# A helical minibinder on the sheet of an Acidisphaera fibronectin-binding protein

The binder covered a patch of β-strands and neighbouring loops on a fibronectin-binding protein from Acidisphaera rubrifaciens. The patch was largely hydrophobic, with charged residues around its rim. All structures and outcomes described here were computed, and none was measured.

Target sequence: MLAGLLAGAVPAPAWAEGPGRYDVSGANPGGRGPYKGEAQLSQTGRETWRMTWKIGNETFDGFGVGDAKSFAVTFASGRAQGIALYTAQPDGSYKGVWAGATDPEAGTETLTPAH

Starting binder, 85 residues: MTEEQEEKRKRREELRAKHDAGEPMSKHEQLEFIRLLMESPDPKNRLQGAILAVKFFLKYGKGMSEEERKNLEAWLADLEARKAQ

Binder helices 2 and 3 lay over the target's F71, I83, L85 and V97. Helix 3 also reached V65 on one side and the loop around P104 on the other, while helix 4 met T74, G82 and A101. Each candidate carried one or two replacements in the binder and was compared with the parent, the best design up to that point.

## The central strands and the F63–V65 edge

The first candidate combined M38F in helix 2 with V54L in helix 3. M38 had rested on the target's I83, L85, V97, W98 and A99, while V54 had no steady contact. Predicted binding was far stronger, and this became the parent. F38 covered much the same patch, and L54 reached I83. A rigid ring and a longer aliphatic chain plausibly filled this hydrophobic surface better, though the pairing left their shares unknown.

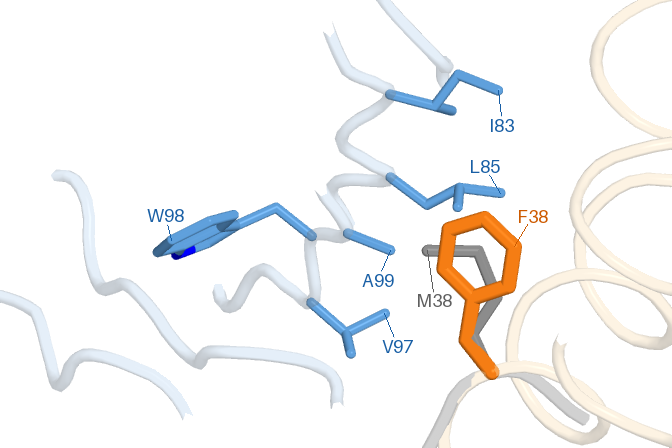
M38F beside target I83, L85, V97, W98 and A99, with the old side chain gray, the new one orange and target residues blue. Only one of the repeated predictions is pictured each time, with dashes for its possible hydrogen bonds; the description keeps to bonds found in a majority of the models.

E13D and F57V came next. E13, in helix 1, had no steady contact, whereas F57, in helix 3, spread over the target's V65, A72, V73, T74 and I83. The pair ranked better and was carried forward. D13 stayed clear of the target, and V57 met F63 and V65. The smaller side chain may have let the helix settle more comfortably, but neither replacement was tested alone.

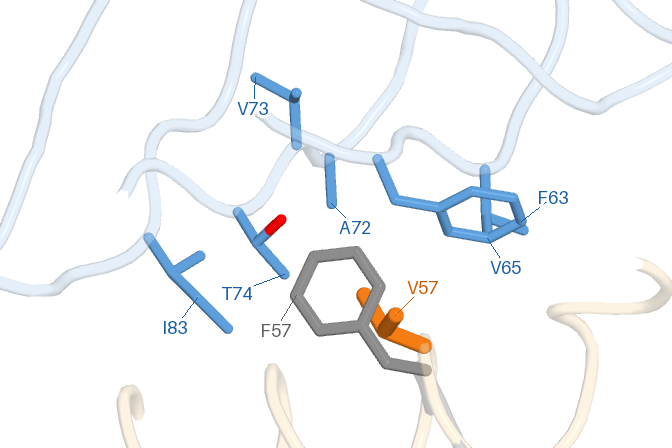
F57V with target F63, V65, A72, V73, T74 and I83.

G61W and S65Q altered the loop after helix 3, where G61 had grazed the target's F63 and V65, and S65 the target's R50. This candidate came out far behind in the prediction. It had no reliable docked arrangement from which to read contacts. Tryptophan may have been too bulky, or the turn may have needed glycine's flexibility, although S65Q could also have contributed.

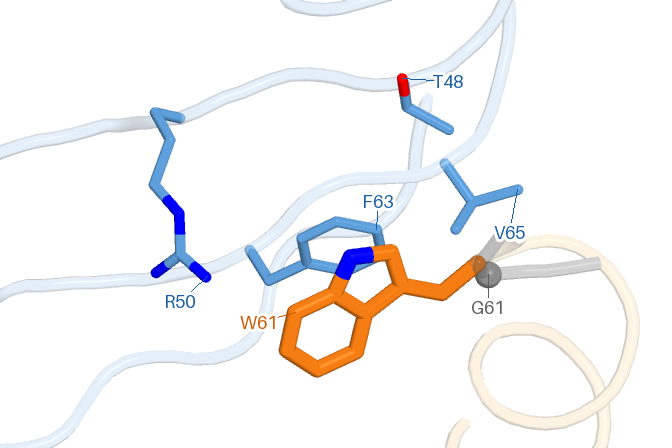
G61W, laid onto the parent's pose, near target T48, R50, F63 and V65.

V57A shortened the side chain that lay against the target's F63 and V65. On its own, it was predicted to impair binding severely, and the binder could no longer be placed with confidence. Although valine had served in place of phenylalanine, a lone methyl group apparently left too little hydrophobic bulk to support this edge.

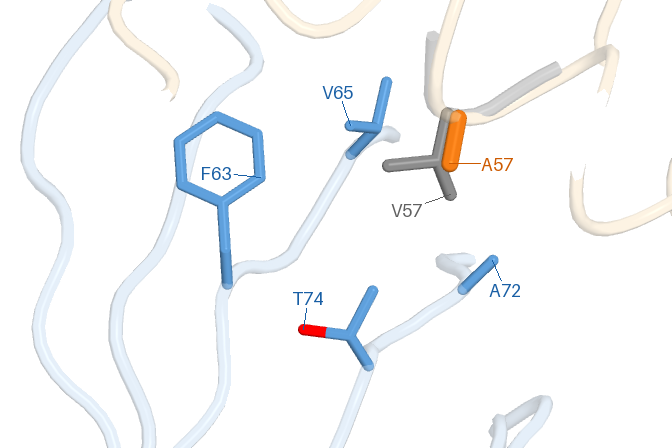
V57A with target F63, V65, A72 and T74.

## The P104 loop and the hydrophobic centre

A50R put a long, charged side chain in helix 3, where alanine had made no steady contact. The candidate came out ahead in the prediction and became the parent. The binder's new R50 lay along target A99 and hydrogen-bonded to the backbone of D103, P104 and E105. Arginine probably suited this site because it could span the gap and offer several donors to the loop's carbonyl oxygens.

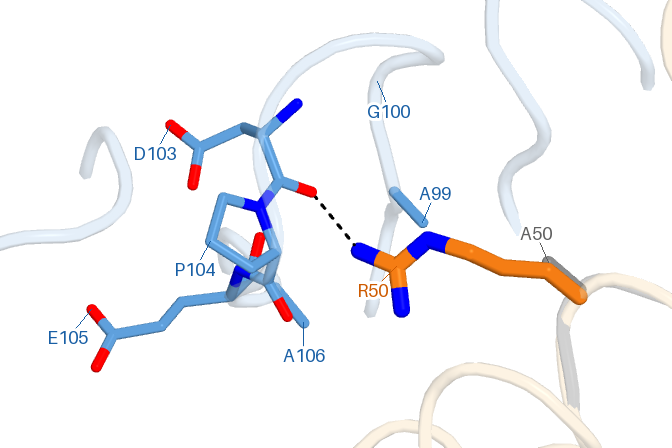
A50R with target A99, G100 and the loop from D103 to A106.

F38L removed the ring that covered the target's I83, L85 and V97 to A99. Predicted binding was weaker. L38 retained only V97, and new contacts from the binder's L31 and E39 did not make up the difference. Hydrophobicity alone seemed insufficient, perhaps because the short, branched leucine could not reach across the strands.

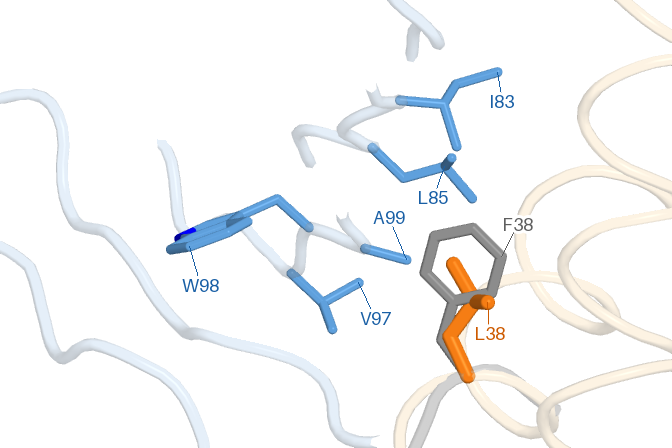
F38L with target I83, L85, V97, W98 and A99.

I34E was paired with V57I. I34, in helix 2, had leaned on target L85, and V57 by now only skimmed F63, V65, A72, T74 and I83. The ranking hardly moved, so the parent stayed. E34 barely reached L85, while I57 sat more firmly on A72, T74 and I83. A loss and a gain may have cancelled, or both positions may simply have tolerated the change.

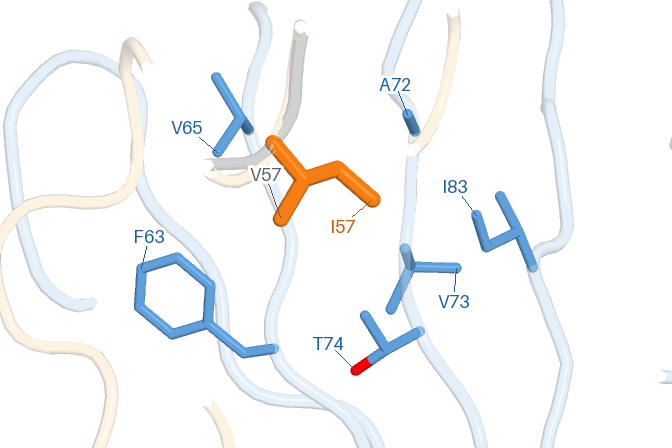
V57I with target F63, V65, A72, V73, T74 and I83.

A53G deleted a helix 3 methyl group that touched target I83. Predicted binding was essentially unchanged, and the replacement was not kept. G53 had only a faint contact with I83, while the binder's V57 engaged F63 and T74. Small adjustments nearby may have compensated for the missing methyl.

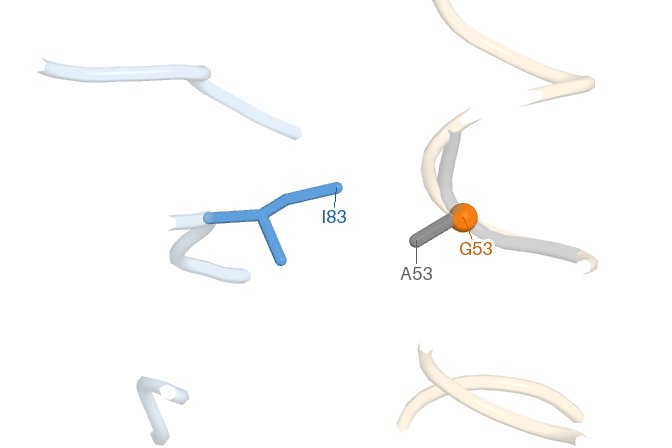
A53G beside target I83.

L54V restored the starting valine where leucine had met target I83, and it came with K83A at a binder position in helix 4 with no steady contact. The candidate ranked level with the parent and was set aside. V54 now reached I83 too, suggesting that leucine's extra length was dispensable in this background.

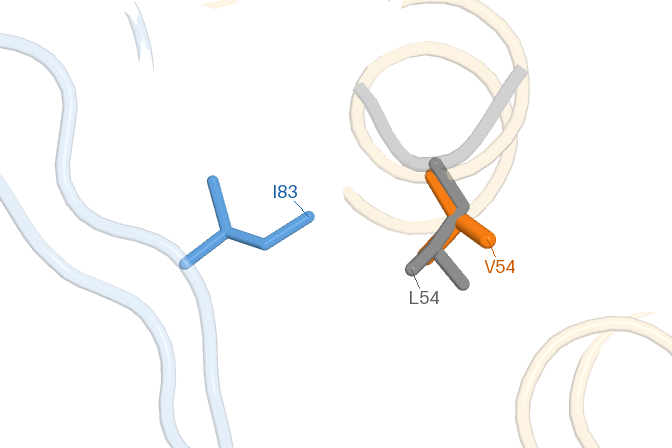
L54V beside target I83.

F38Y added a hydroxyl to the ring over the central strands, while K62I changed a loop residue that brushed target T48 and F63. The pair made no clear difference to predicted binding and was dropped. Y38 kept L85 and V97 to A99 and hydrogen-bonded to the backbone of I83, while I62 remained peripheral. The site appeared to accept either ring, with no evident reward for the added bond.

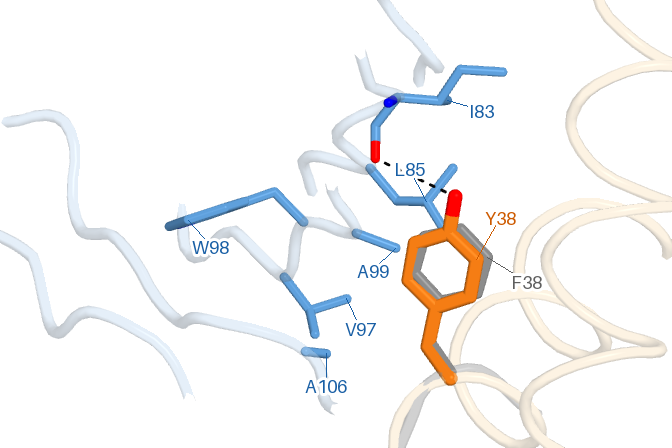
F38Y with target I83, L85, V97, W98, A99 and A106.

## The rim and the strands beneath helices 2 and 4

K27R and N71E were tested together. K27, in helix 2, had formed a salt bridge with target E47, and N71, in helix 4, had lightly touched Q81. The candidate ranked far worse. R27 kept the salt bridge, E71 made no steady contact, and the binder's R50 lost its bonds to P104 and E105. Those bonds had also vanished with I34E and V57I at no clear cost, so the contacts did not explain the size of this drop.

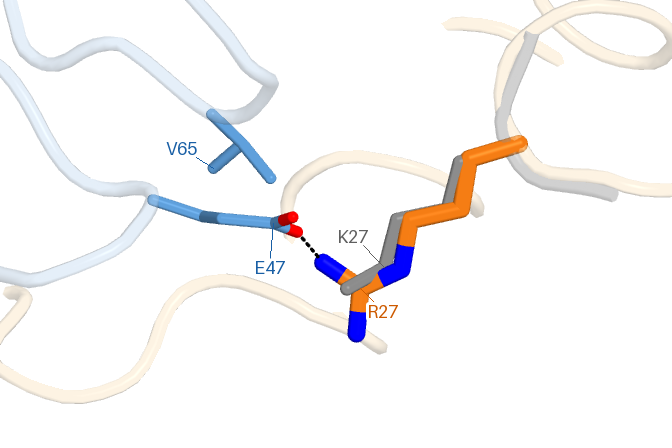
K27R with target E47 and V65.

N71K and L72A changed neighbours in helix 4, the first grazing target Q81 and the second resting on T74. This candidate finished about even with the parent and was not adopted. K71 skimmed A76, G78 and Q81, and A72 gave up T74 for a slight contact with Q81. The leucine's contact with T74 therefore seemed to matter little.

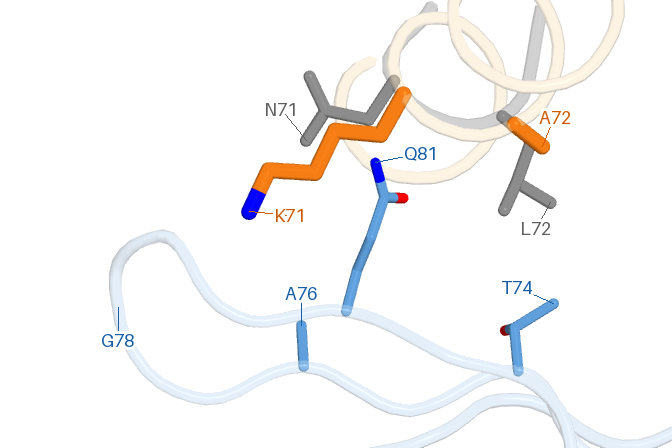
N71K and L72A with target T74, A76, G78 and Q81.

A21K, at a helix 1 position with no steady contact, accompanied F38M, which returned methionine to the site over target I83, L85 and V97 to A99. Predicted binding stayed about the same, and the parent was retained. K21 made no steady contact, and M38 held only V97 and W98, while the binder's L31 and E39 picked up L85 and V97. Methionine's length and flexibility may have served where leucine's shape had not. The result also cautioned against crediting the first candidate's gain to F38 alone.

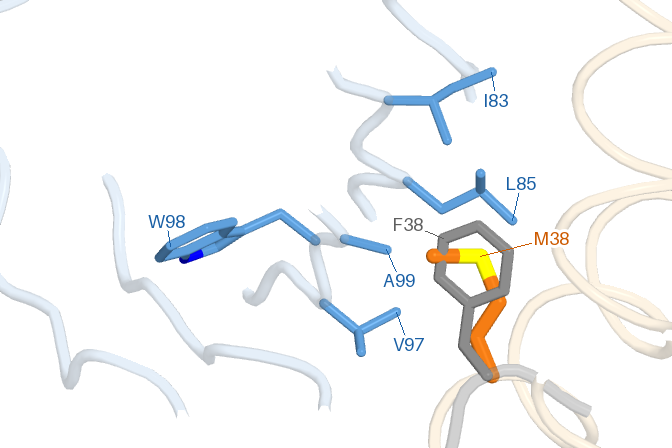
F38M with target I83, L85, V97, W98 and A99.

R46K changed a helix 3 arginine that bonded to the backbone of target P104 and lay against E105. It was predicted neither to improve nor to impair binding, and was not carried forward. K46 formed a salt bridge with E105 instead, suggesting that either long cation could serve beside this acidic loop.

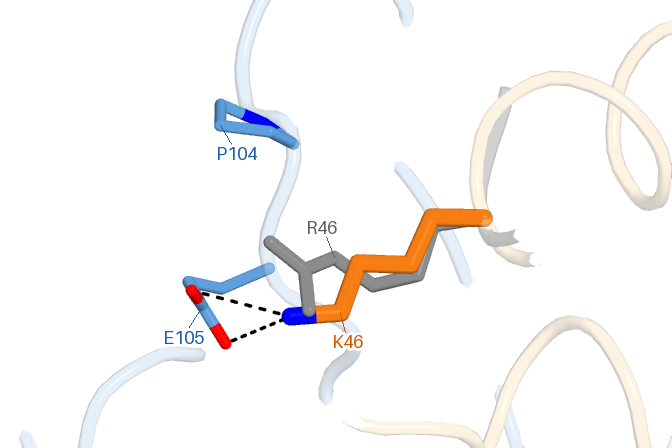
R46K with target P104 and E105.

L31F was combined with R46I. L31, in helix 2, had sat on target S70 and F71, and R46 had held the P104 loop. The pair was expected to reduce affinity sharply. F31 extended to A72 and L85, but I46 only brushed the loop, the binder's R50 lost its bonds to P104 and E105, and H28 left target D67. Removing a charged donor was a plausible cause, though the larger ring at 31 may also have displaced helix 2.

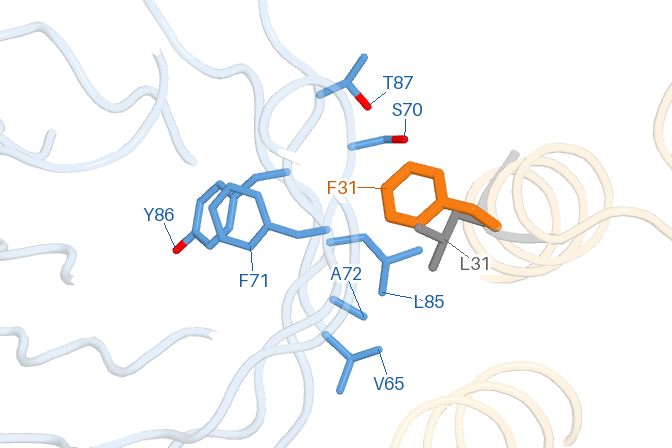
L31F with target V65, S70, F71, A72, L85, Y86 and T87.

L72Y enlarged the helix 4 residue resting on target T74. The prediction showed no appreciable change, and the parent stood. Y72 kept T74, added Q81 and G82, and hydrogen-bonded to the backbone of F75 and G82. At this edge, the new bonds may merely have replaced bonds to water.

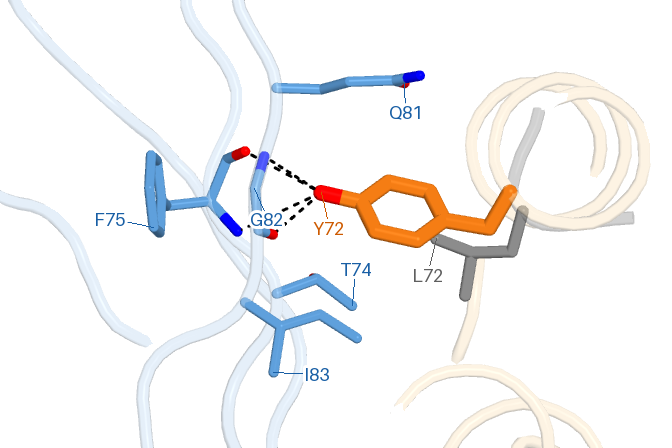
L72Y with target T74, F75, Q81, G82 and I83.

L72P and W75K replaced that same leucine on T74 and the tryptophan that covered target Q81, G82 and A101. The candidate ranked worse. The binder adopted a different pose, with P72 on L85 and K75 just reaching S70. Since alanine and tyrosine had both been tolerated at 72, proline's disruption of the helix, loss of the tryptophan ring, or both were likelier causes than loss of leucine itself.

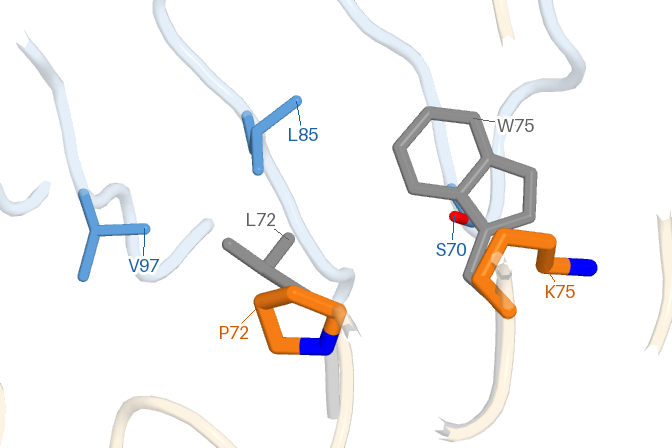
W75K and L72P, with the old binder laid onto the new pose, near target S70, L85 and V97.

## The whole interface

The best design was the parent established by A50R, carrying E13D, M38F, A50R, V54L and F57V. It ranked far better than the start, and its predicted interface was confident.

Final binder sequence: MTEEQEEKRKRRDELRAKHDAGEPMSKHEQLEFIRLLFESPDPKNRLQGRILALKFVLKYGKGMSEEERKNLEAWLADLEARKAQ

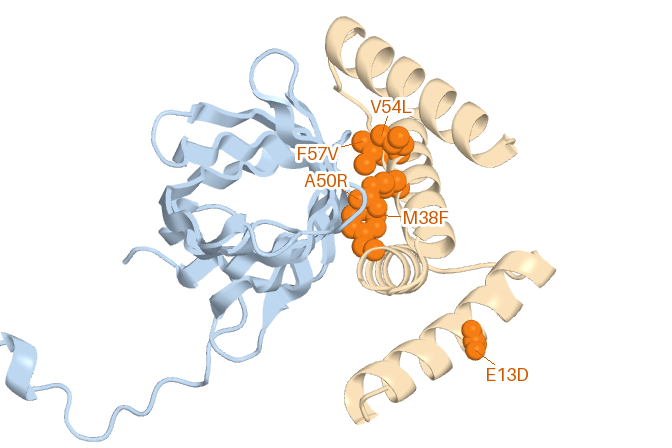
The final complex, with the target pale blue, the binder pale orange and side chains that differ from the start as orange spheres.

The predictions favored hydrophobic cover over the target's I83, L85 and V97 to A99. Binder position 38 supplied it with phenylalanine, and tyrosine or methionine also served in paired replacements, supported by leucine or valine at 54. Position 57, near target V65, suited a mid-sized branched residue, valine or isoleucine. At the target's D103 to E105 loop, the predictions favored arginine at binder position 50 and arginine or lysine at 46. Positions 53 and 72 were more forgiving, and extra contacts there or elsewhere did not reliably strengthen predicted binding.

The clearest replacements to avoid were leucine at 38 and alanine at 57, each unfavorable by itself. G61W with S65Q, K27R with N71E, L31F with R46I, and L72P with W75K were disfavored only as pairs. Until those are separated, the predictions favor keeping the binder's K27, L31, G61, S65 and W75, a cation at 46, no glutamate at 71 and no proline at 72.